Designing a minibinder for ribosome-binding factor A

The target is ribosome-binding factor A from Burkholderia vietnamiensis.

Target sequence: MSRKRTSPNRNVQIADQIQRDLSELIMREVKDPRIGIVTIQSVELTPDYAHAKVYFTALTGDPEKTQEALNHASGHLHNLLFKRLHIHTVPTLHFHYDQTIEKAVEMSRLIKEANSTRAKDDDEAGAPAQDD

Starting binder sequence: HDDENPSLETREAQWRAVTAYNNARRRLAADPGNPRYVREVERRAREMIPVLGRFLPRRAAKNLRKLAARPFSSATLERVLRRLVRLLEEALAQ

Predicted structure:
Amino acid sequence: MSRKRTSPNRNVQIADQIQRDLSELIMREVKDPRIGIVTIQSVELTPDYAHAKVYFTALTGDPEKTQEALNHASGHLHNLLFKRLHIHTVPTLHFHYDQTIEKAVEMSRLIKEANSTRAKDDDEAGAPAQDD
Amino acid sequence: HDDENPSLETREAQWRAVTAYNNARRRLAADPGNPRYVREVERRAREMIPVLGRFLPRRAAKNLRKLAARPFSSATLERVLRRLVRLLEEALAQ
Repeated sequence: MSRKRTSPNRNVQIADQIQRDLSELIMREVKDPRIGIVTIQSVELTPDYAHAKVYFTALTGDPEKTQEALNHASGHLHNLLFKRLHIHTVPTLHFHYDQTIEKAVEMSRLIKEANSTRAKDDDEAGAPAQDD
Repeated sequence: HDDENPSLETREAQWRAVTAYNNARRRLAADPGNPRYVREVERRAREMIPVLGRFLPRRAAKNLRKLAARPFSSATLERVLRRLVRLLEEALAQ
């Protein structure tokens, strides 16, 4: 018997597909110089599939300005996504900067600082004295 | 002659390299200190540097590619990545 509940798993499948298609569409179609090198990290769909929160990171550029530019392009991207997916309803796209990686980097830095309370200059090459 | 507008193939490679690096960073963030995830982050970063270097002036890209070919500590790698990001931001600001 392979009949399964489709509602929760279908939400994830659609969100994953949107993530993949948006990543390609942004790379290929968006030419706004305010949008540098971005990565779509995750997509969260509302239960009614009407709205998608699209979390992104940016390797370059100001996150706030990048978010503004992506949201300005969201209607264009929605139209492209509609053509690509051939589904009756495509969610509206709302881009949000994903701070998870930045928070994890900050936590790792704080742990390293706590562990190096007695950092010393032993050997010039053998002691990683500091990070910057 | 250099390609001032990277080809679509080059942009795809850049996107894939950055995505793999960011995913590795997220995995490490969920389990800090895990040696497997540390190695994965380092591997993806080393792969990313020469790919993103194609977006830089030739001299800077050549130097970064040479650095990426050498083994170095995680602290040195992080400094190389921060320098790479700064150079990319300058190049994109035009």

All structures and binding outcomes here come from a computational model, not from measurement.

1. Is my colleague right that the binder variant R25->M/A45->V binds more poorly than the starting design? Prediction: No, it binds more strongly. The starting design has no reliable placement on the target, whereas the variant docks with M25, on helix 1, against target I101, A104 and V105. This nonpolar patch plausibly suits methionine better than charged arginine. Binder V45 makes no lasting contact, though it may help indirectly. Both changes enter the baseline, the best design so far, on which each new variant is built.

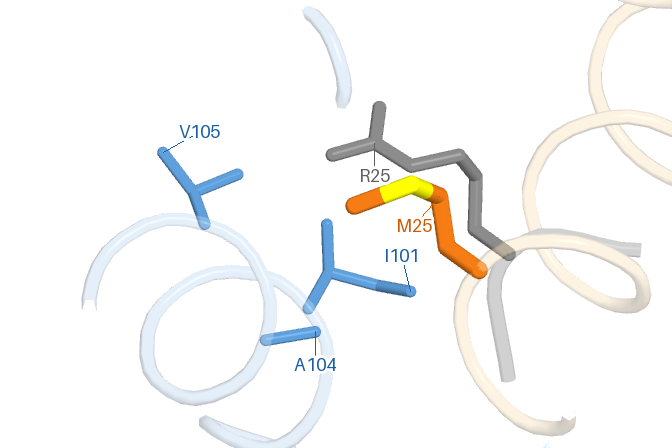
Binder change R25->M beside target I101, A104 and V105, with the old side chain gray, the new one orange and target residues blue. These views use one predicted model apiece and draw its polar contacts as dashes; the text counts only contacts that most of the models share.

2. Does R11->S/V85->I enhance binding to the target? Prediction: No, it greatly reduces binding. In the baseline, binder R11 lies near the like charge of target K31, and binder V85 rests on target L59. Serine should remove that repulsion and isoleucine is still nonpolar, yet the variant cannot be placed reliably. Arginine's reach or helix preference may matter, or isoleucine may fit poorly. Neither change is kept.

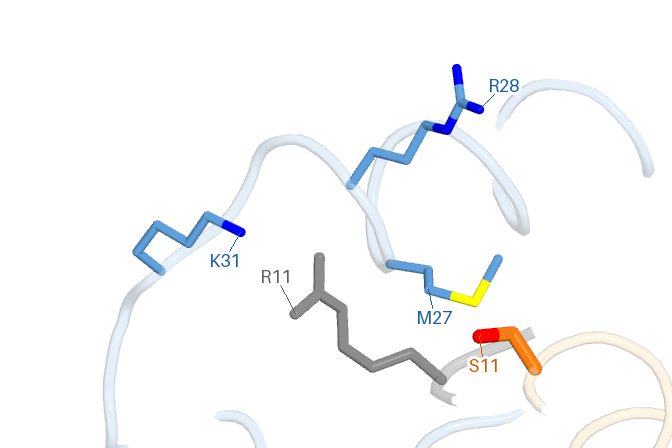
Binder change R11->S with target M27, R28 and K31.

3. I need a binder at least as good as the baseline. Does H1->Y/E89->L clear that bar? Prediction: No, it falls far short. Binder H1 has no regular partner on the target, but E89 lies against target T60 and hydrogen-bonds to the backbone of target G61. A leucine side chain cannot make that bond, which may be why no convincing complex emerges, although the tyrosine could contribute. The baseline stands.

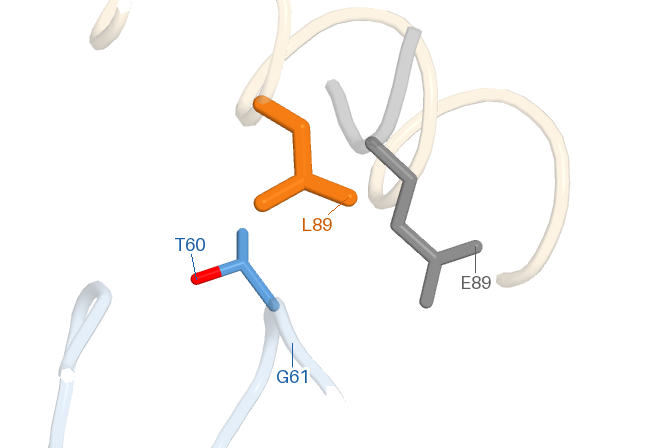
Binder change E89->L with target T60 and G61.

4. Following N22->V/F55->R, how does the binder compare with the baseline? Prediction: It binds far better. Binder N22 hydrogen-bonds to target T39 and T57 and touches target I101; valine instead packs against T57, possibly favoring the threonine's methyl group. Binder R55 reaches target I37, where F55 has no stable contact. Elsewhere, binder L8 gains target M27, and binder W15 meets target I37 and bonds to the V38 backbone. On helix 4, binder V85 leaves target L59, while L88 and E89 lose their packing on target T60. The interface appears to lean more on helix 1. Both changes are kept, and they share the credit.

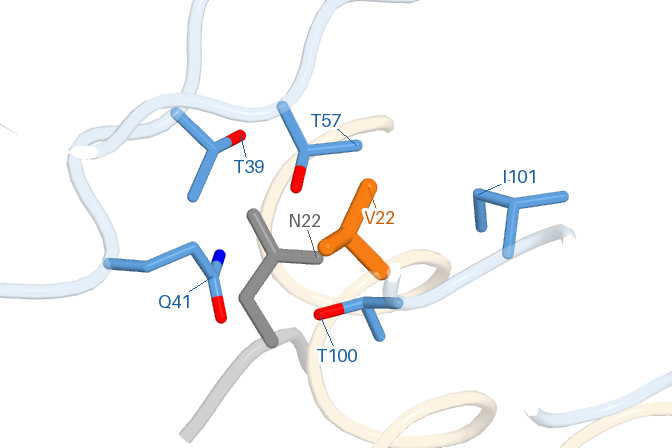
Binder change N22->V with target T39, Q41, T57, T100 and I101.

5. How does Y37->F/A61->L alter the interaction with the target? Prediction: It is greatly diminished. Neither binder position touches the target consistently in the baseline, so the contacts do not explain why the variant lacks a dependable placement. Removing a hydroxyl from helix 2 or adding bulk to helix 3 might disturb the binder's own fold. The pair is dropped.

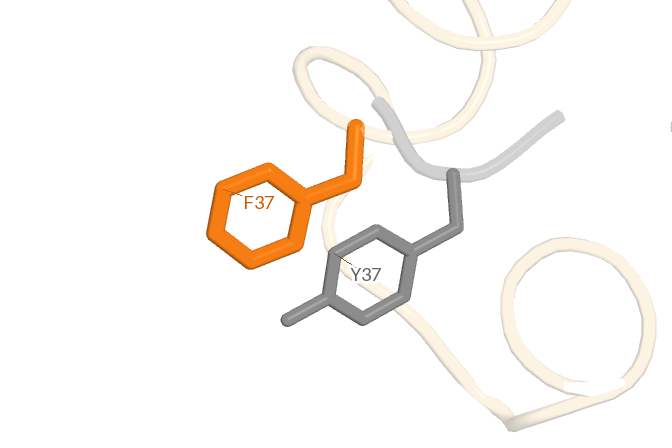
Binder change Y37->F, overlaid on the earlier design's pose, with no target residue near enough to draw.

6. My colleague expects V22->N/L92->V to bind more poorly than the baseline. Is that so? Prediction: Yes, by a wide margin. Binder N22 recovers its hydrogen bonds to target T39 and T57, but shortening binder L92 removes its packing on target L59 and T60. The binder shifts: E89 returns to target T60, while A29, P32 and R55 lose target K103, I111 and I37, respectively. Added hydrogen bonds need not be a net gain, since polar groups must shed water to form them. V22 and L92 stay.

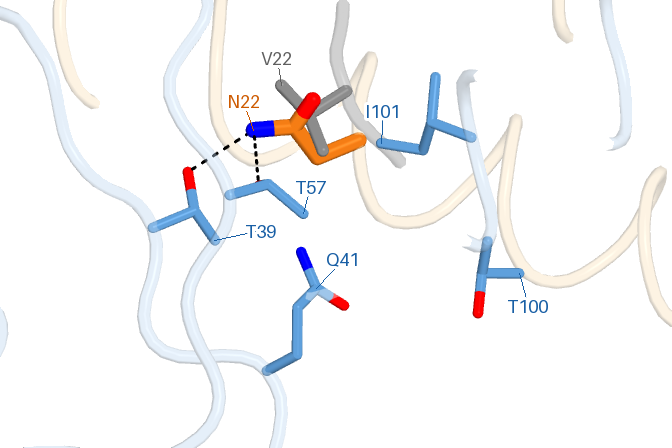
Binder change V22->N with target T39, Q41, T57, T100 and I101.

7. Does L8->E/M25->R strengthen binding? Prediction: No, it weakens binding sharply. In the baseline, binder L8 lies against target M27 and R28, and binder M25 against target I101 and A104. The variant puts a charge at both sites and finds no credible docking. Lost nonpolar packing is a likely cause, even with target R28 available to pair with glutamate, but the two effects cannot be separated. Both changes are discarded.

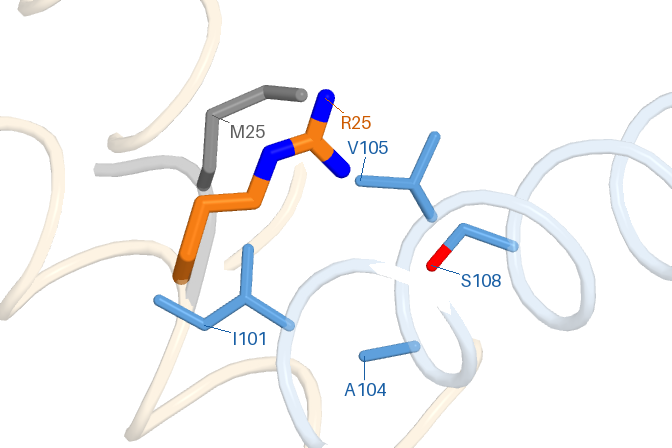
Binder change M25->R with target I101, A104, V105 and S108.

8. Is L28->V/L88->I at least as good as the baseline? Prediction: No, it falls well short. Binder L28 grazes target S108, and valine loses even that. Binder L88 brushes target L59, whereas isoleucine settles against target T60. The binder also moves, separating its A29 from target K103 and its L77 from target S108. Both new side chains branch close to the backbone, which may suit these helices less well than leucine. The leucines remain.

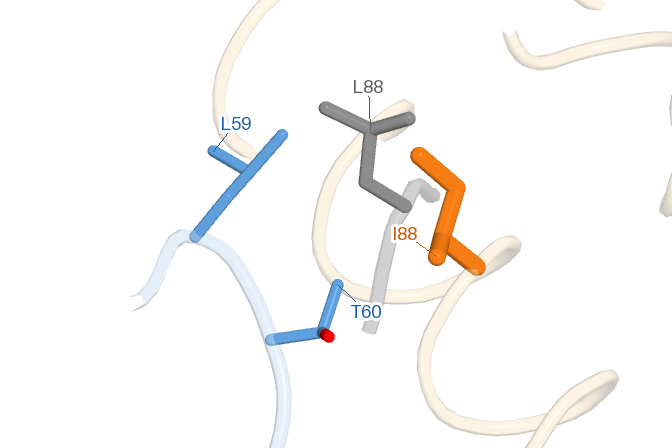
Binder change L88->I with target L59 and T60, the old binder overlaid on the new pose.

9. After L8->N/T19->A, how does binding compare with the baseline? Prediction: It is much worse. Polar asparagine is probably a poor substitute for binder L8 against target M27 and R28. Alanine lacks the hydroxyl of binder T19, which both touches and hydrogen-bonds to target T39. Either loss on helix 1 could explain the absence of a well-defined complex. The baseline is unchanged.

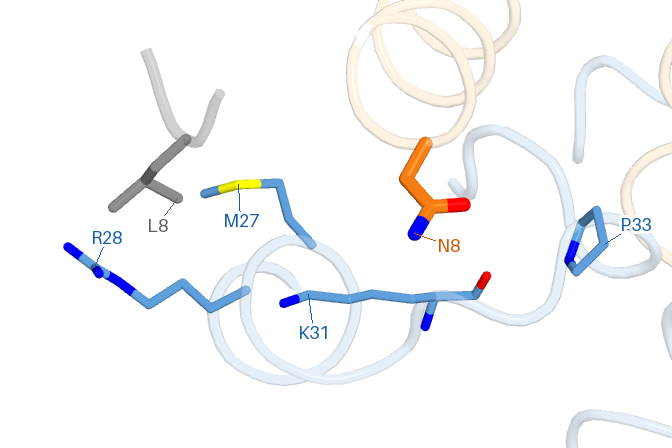
Binder change L8->N, overlaid on the earlier design's pose, with target M27, R28, K31 and P33.

10. What does L28->P/A29->Q do to the interaction? Prediction: It is severely diminished. Binder L28 only skims target S108, but proline lacks a backbone NH and may distort helix 1. Binder A29 fits against target K103 and A104, where glutamine may be too large. With no trustworthy placement for the variant, both explanations remain inferences. Neither change is carried forward.

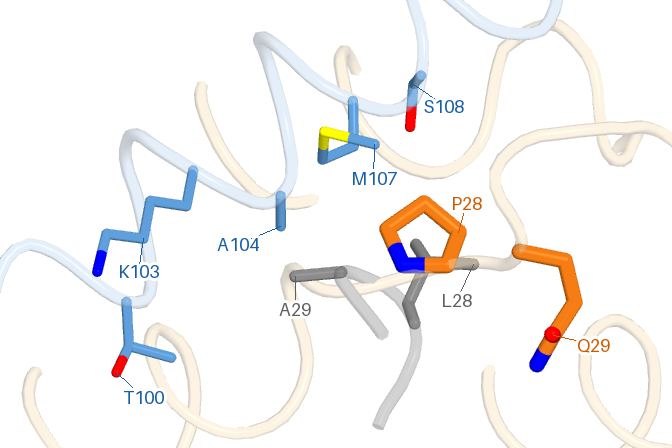
Binder changes L28->P/A29->Q, overlaid on the earlier design's pose, with target residues including K103, A104 and S108.

11. Is it true, as my colleague thinks, that Q14->R/E78->K binds more poorly than the baseline? Prediction: Yes, much more poorly. Binder Q14 makes glancing contact with target I37, while binder E78 lies against target S108 and R109. Reversing the charge beside that arginine could create repulsion, though the pairing leaves the cause open. The variant has no reliable docking and is set aside.

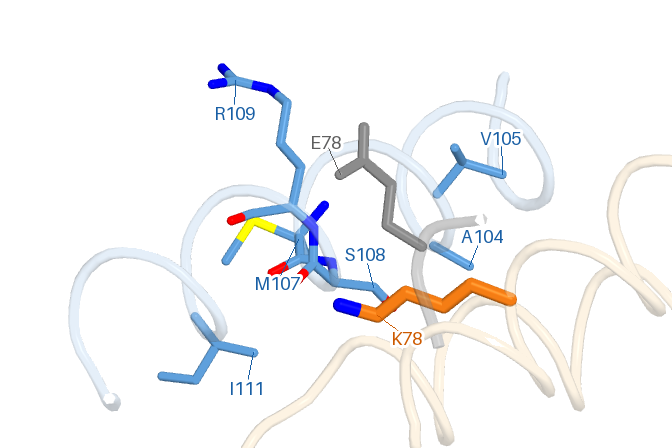
Binder change E78->K, overlaid on the earlier design's pose, with target residues including V105, S108 and R109.

12. Does V85->W/E89->K improve binding? Prediction: No, it reduces binding greatly. In this baseline, binder V85 packs against target I101, and binder E89 lightly touches target T60 and G61. Tryptophan may crowd a space that accommodates valine, and lysine reverses a charge one turn along helix 4. No convincing complex results, and the baseline holds.

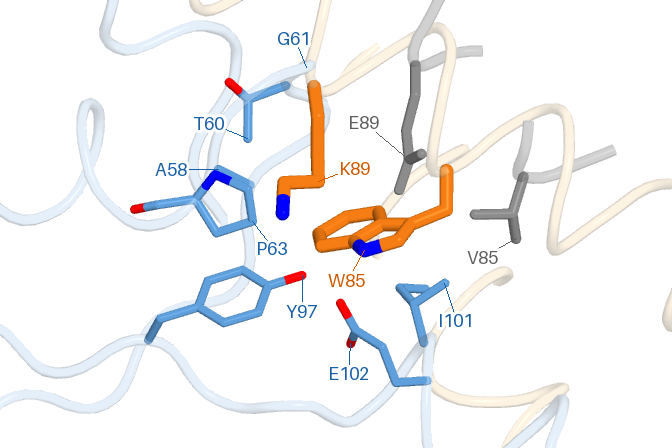
Binder changes V85->W/E89->K, overlaid on the earlier design's pose, with target residues including T60, G61 and I101.

13. Does E40->D/P57->K meet the bar set by the baseline? Prediction: Yes, and surpasses it. Neither binder position has a lasting target contact before or after, so the effect appears indirect; replacing proline might, for example, relax helix 3. The binder repositions, bringing its Q14 onto target I37 and its R26 onto target I101 and into a salt bridge with target D98. In exchange, binder M25 loses target A104, and binder A29 loses target K103 and A104. Both changes join the baseline.

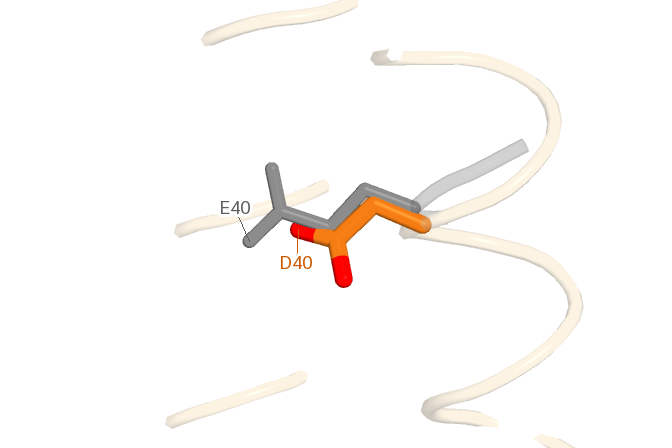
Binder change E40->D, the old binder overlaid on the new pose, with no target residue near enough to draw.

14. With P50->A/T76->I, how does the binder compare with the new baseline? Prediction: It binds far worse. Neither the old nor the new side chains engage the target steadily, yet the binder shifts. Its A29 gains target A104 and its V85 gains target L59 and T60, while its E12 leaves target M27 and its Q14 and W15 leave target I37. This suggests that the lost helix 1 contacts matter more than their replacements. The pair is rejected.

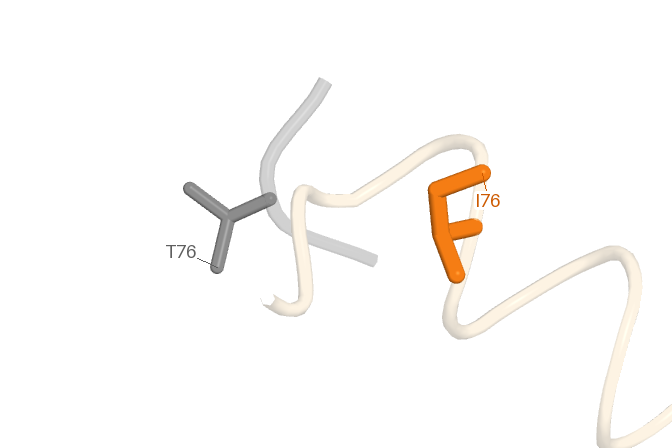
Binder change T76->I, the old binder overlaid on the new pose, with no target residue near enough to draw.

15. How does R36->D/V85->I affect the interaction? Prediction: It is greatly diminished. Neither binder position holds a steady target contact in the baseline or the variant, so the contacts offer no explanation. V85->I also appears in variant 2, but it has a partner change each time and cannot be blamed alone. R36 and V85 stay.

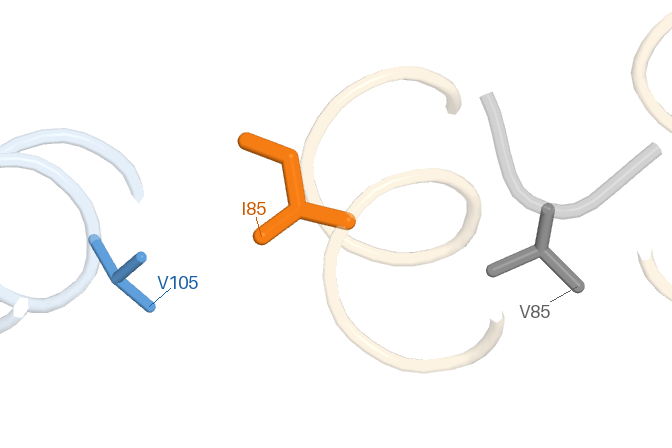
Binder change V85->I with target V105, the old binder overlaid on the new pose.

16. My colleague suspects that L52->W/L77->F weakens binding. Do you agree? Prediction: Yes, it weakens binding greatly. Binder L52 just reaches target I37 and T60, and binder L77 just reaches target V105. Larger aromatic side chains could in principle fill those gaps, but the variant cannot be docked with confidence. The rings may instead crowd the interface or the binder's core. Both leucines are retained.

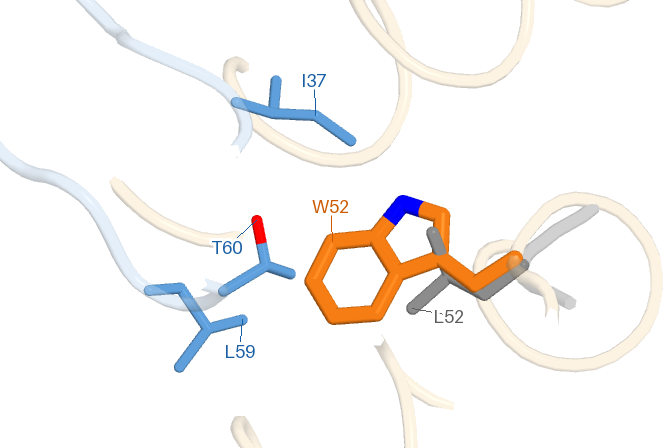
Binder change L52->W, overlaid on the earlier design's pose, with target I37, L59 and T60.

17. Does A60->F/R70->I enhance binding? Prediction: No, it reduces binding. Binder position 60 touches target L59 with either side chain. Binder R70 lies against target E102 and forms a salt bridge with target E106, whereas isoleucine contacts target V105 instead. Binder R59 gains a hydrogen bond to the target T60 backbone, but binder Q14 and L64 lose target I37 and L59, respectively. The missing charge pair or phenylalanine's bulk could account for the decline. The baseline stays.

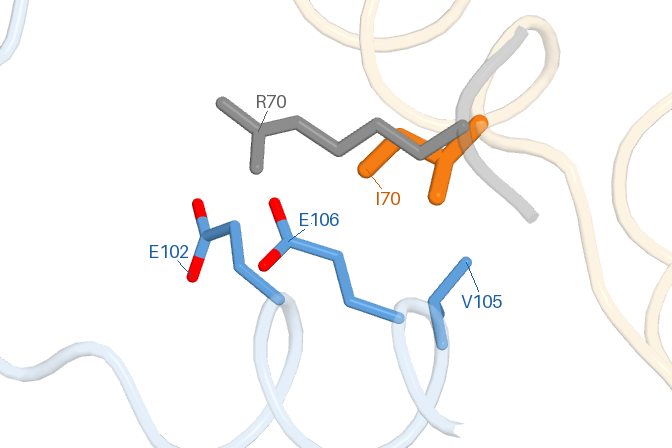
Binder change R70->I with target E102, V105 and E106.

18. I need binding no weaker than the baseline's. Does Q14->R/T76->I qualify? Prediction: Yes, it roughly matches it. Binder R14 packs against target I37 as glutamine does, presumably through the nonpolar stem both possess, and binder position 76 still has no steady contact. This tolerance casts suspicion on P50->A in variant 14 and, from an older baseline, E78->K in variant 11, although neither is tested alone. With no clear gain, the changes are not adopted.

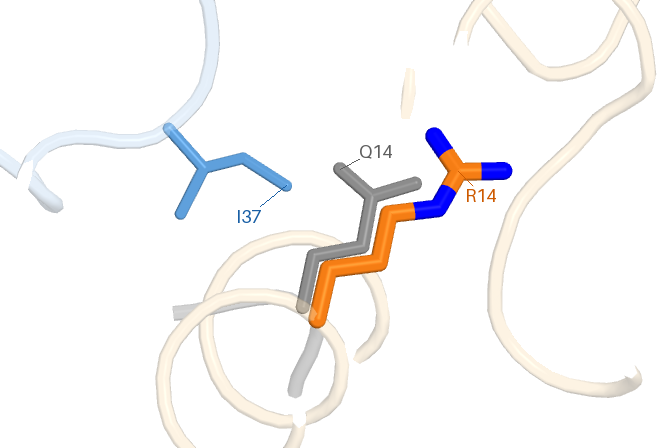
Binder change Q14->R with target I37.

The best design overall is variant 13, which carries N22->V/R25->M/E40->D/A45->V/F55->R/P57->K. Its interface is modelled with confidence, and it is predicted to bind far better than the starting design.

Final binder sequence: HDDENPSLETREAQWRAVTAYVNAMRRLAADPGNPRYVRDVERRVREMIPVLGRRLKRRAAKNLRKLAARPFSSATLERVLRRLVRLLEEALAQ

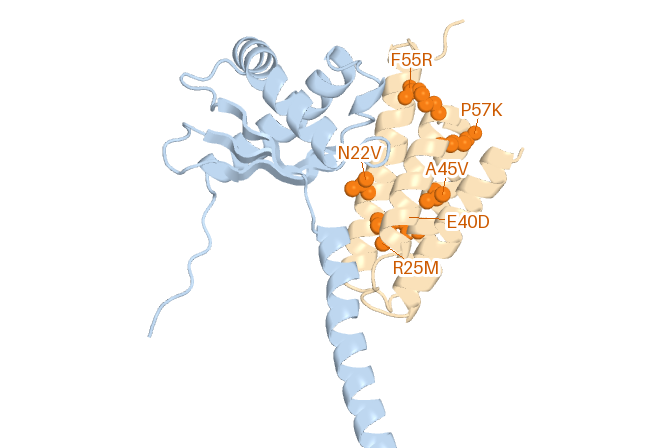
The whole final complex, with the target pale blue, the binder pale orange and side chains that differ from the start as orange spheres.

The predictions favor a binder whose helix 1 presents a largely nonpolar face: L8 against target M27 and R28, W15 against target S23, M27 and I37, V18 against target I37 and L59, V22 against target T57, and M25 against target I101. Polar side chains appear useful where they have a partner, as binder T19 does in target T39 and binder R26 in target Q41 and D98. Binder position 14 appears to accept either glutamine or arginine.

The favored design also surrounds target L59 with binder Y21, M48, A60 and L64, while binder N63 hydrogen-bonds to the target backbone at L59 and G61. Nonpolar binder L67 covers target I101, E102 and V105, and positively charged binder R70 pairs with target E106. Many of these positions are never varied, so their roles rest on the modelled structure.

Because the changes come in pairs, the cautions are tentative. The predictions disfavor polar or charged replacements at binder positions 8 and 25, asparagine at 22, proline at 28, large aromatics at 52, 60, 77 and 85, and loss of the charge at 70. They also favor care at positions away from the target, where changes accompany both improvement and steep losses in predicted binding.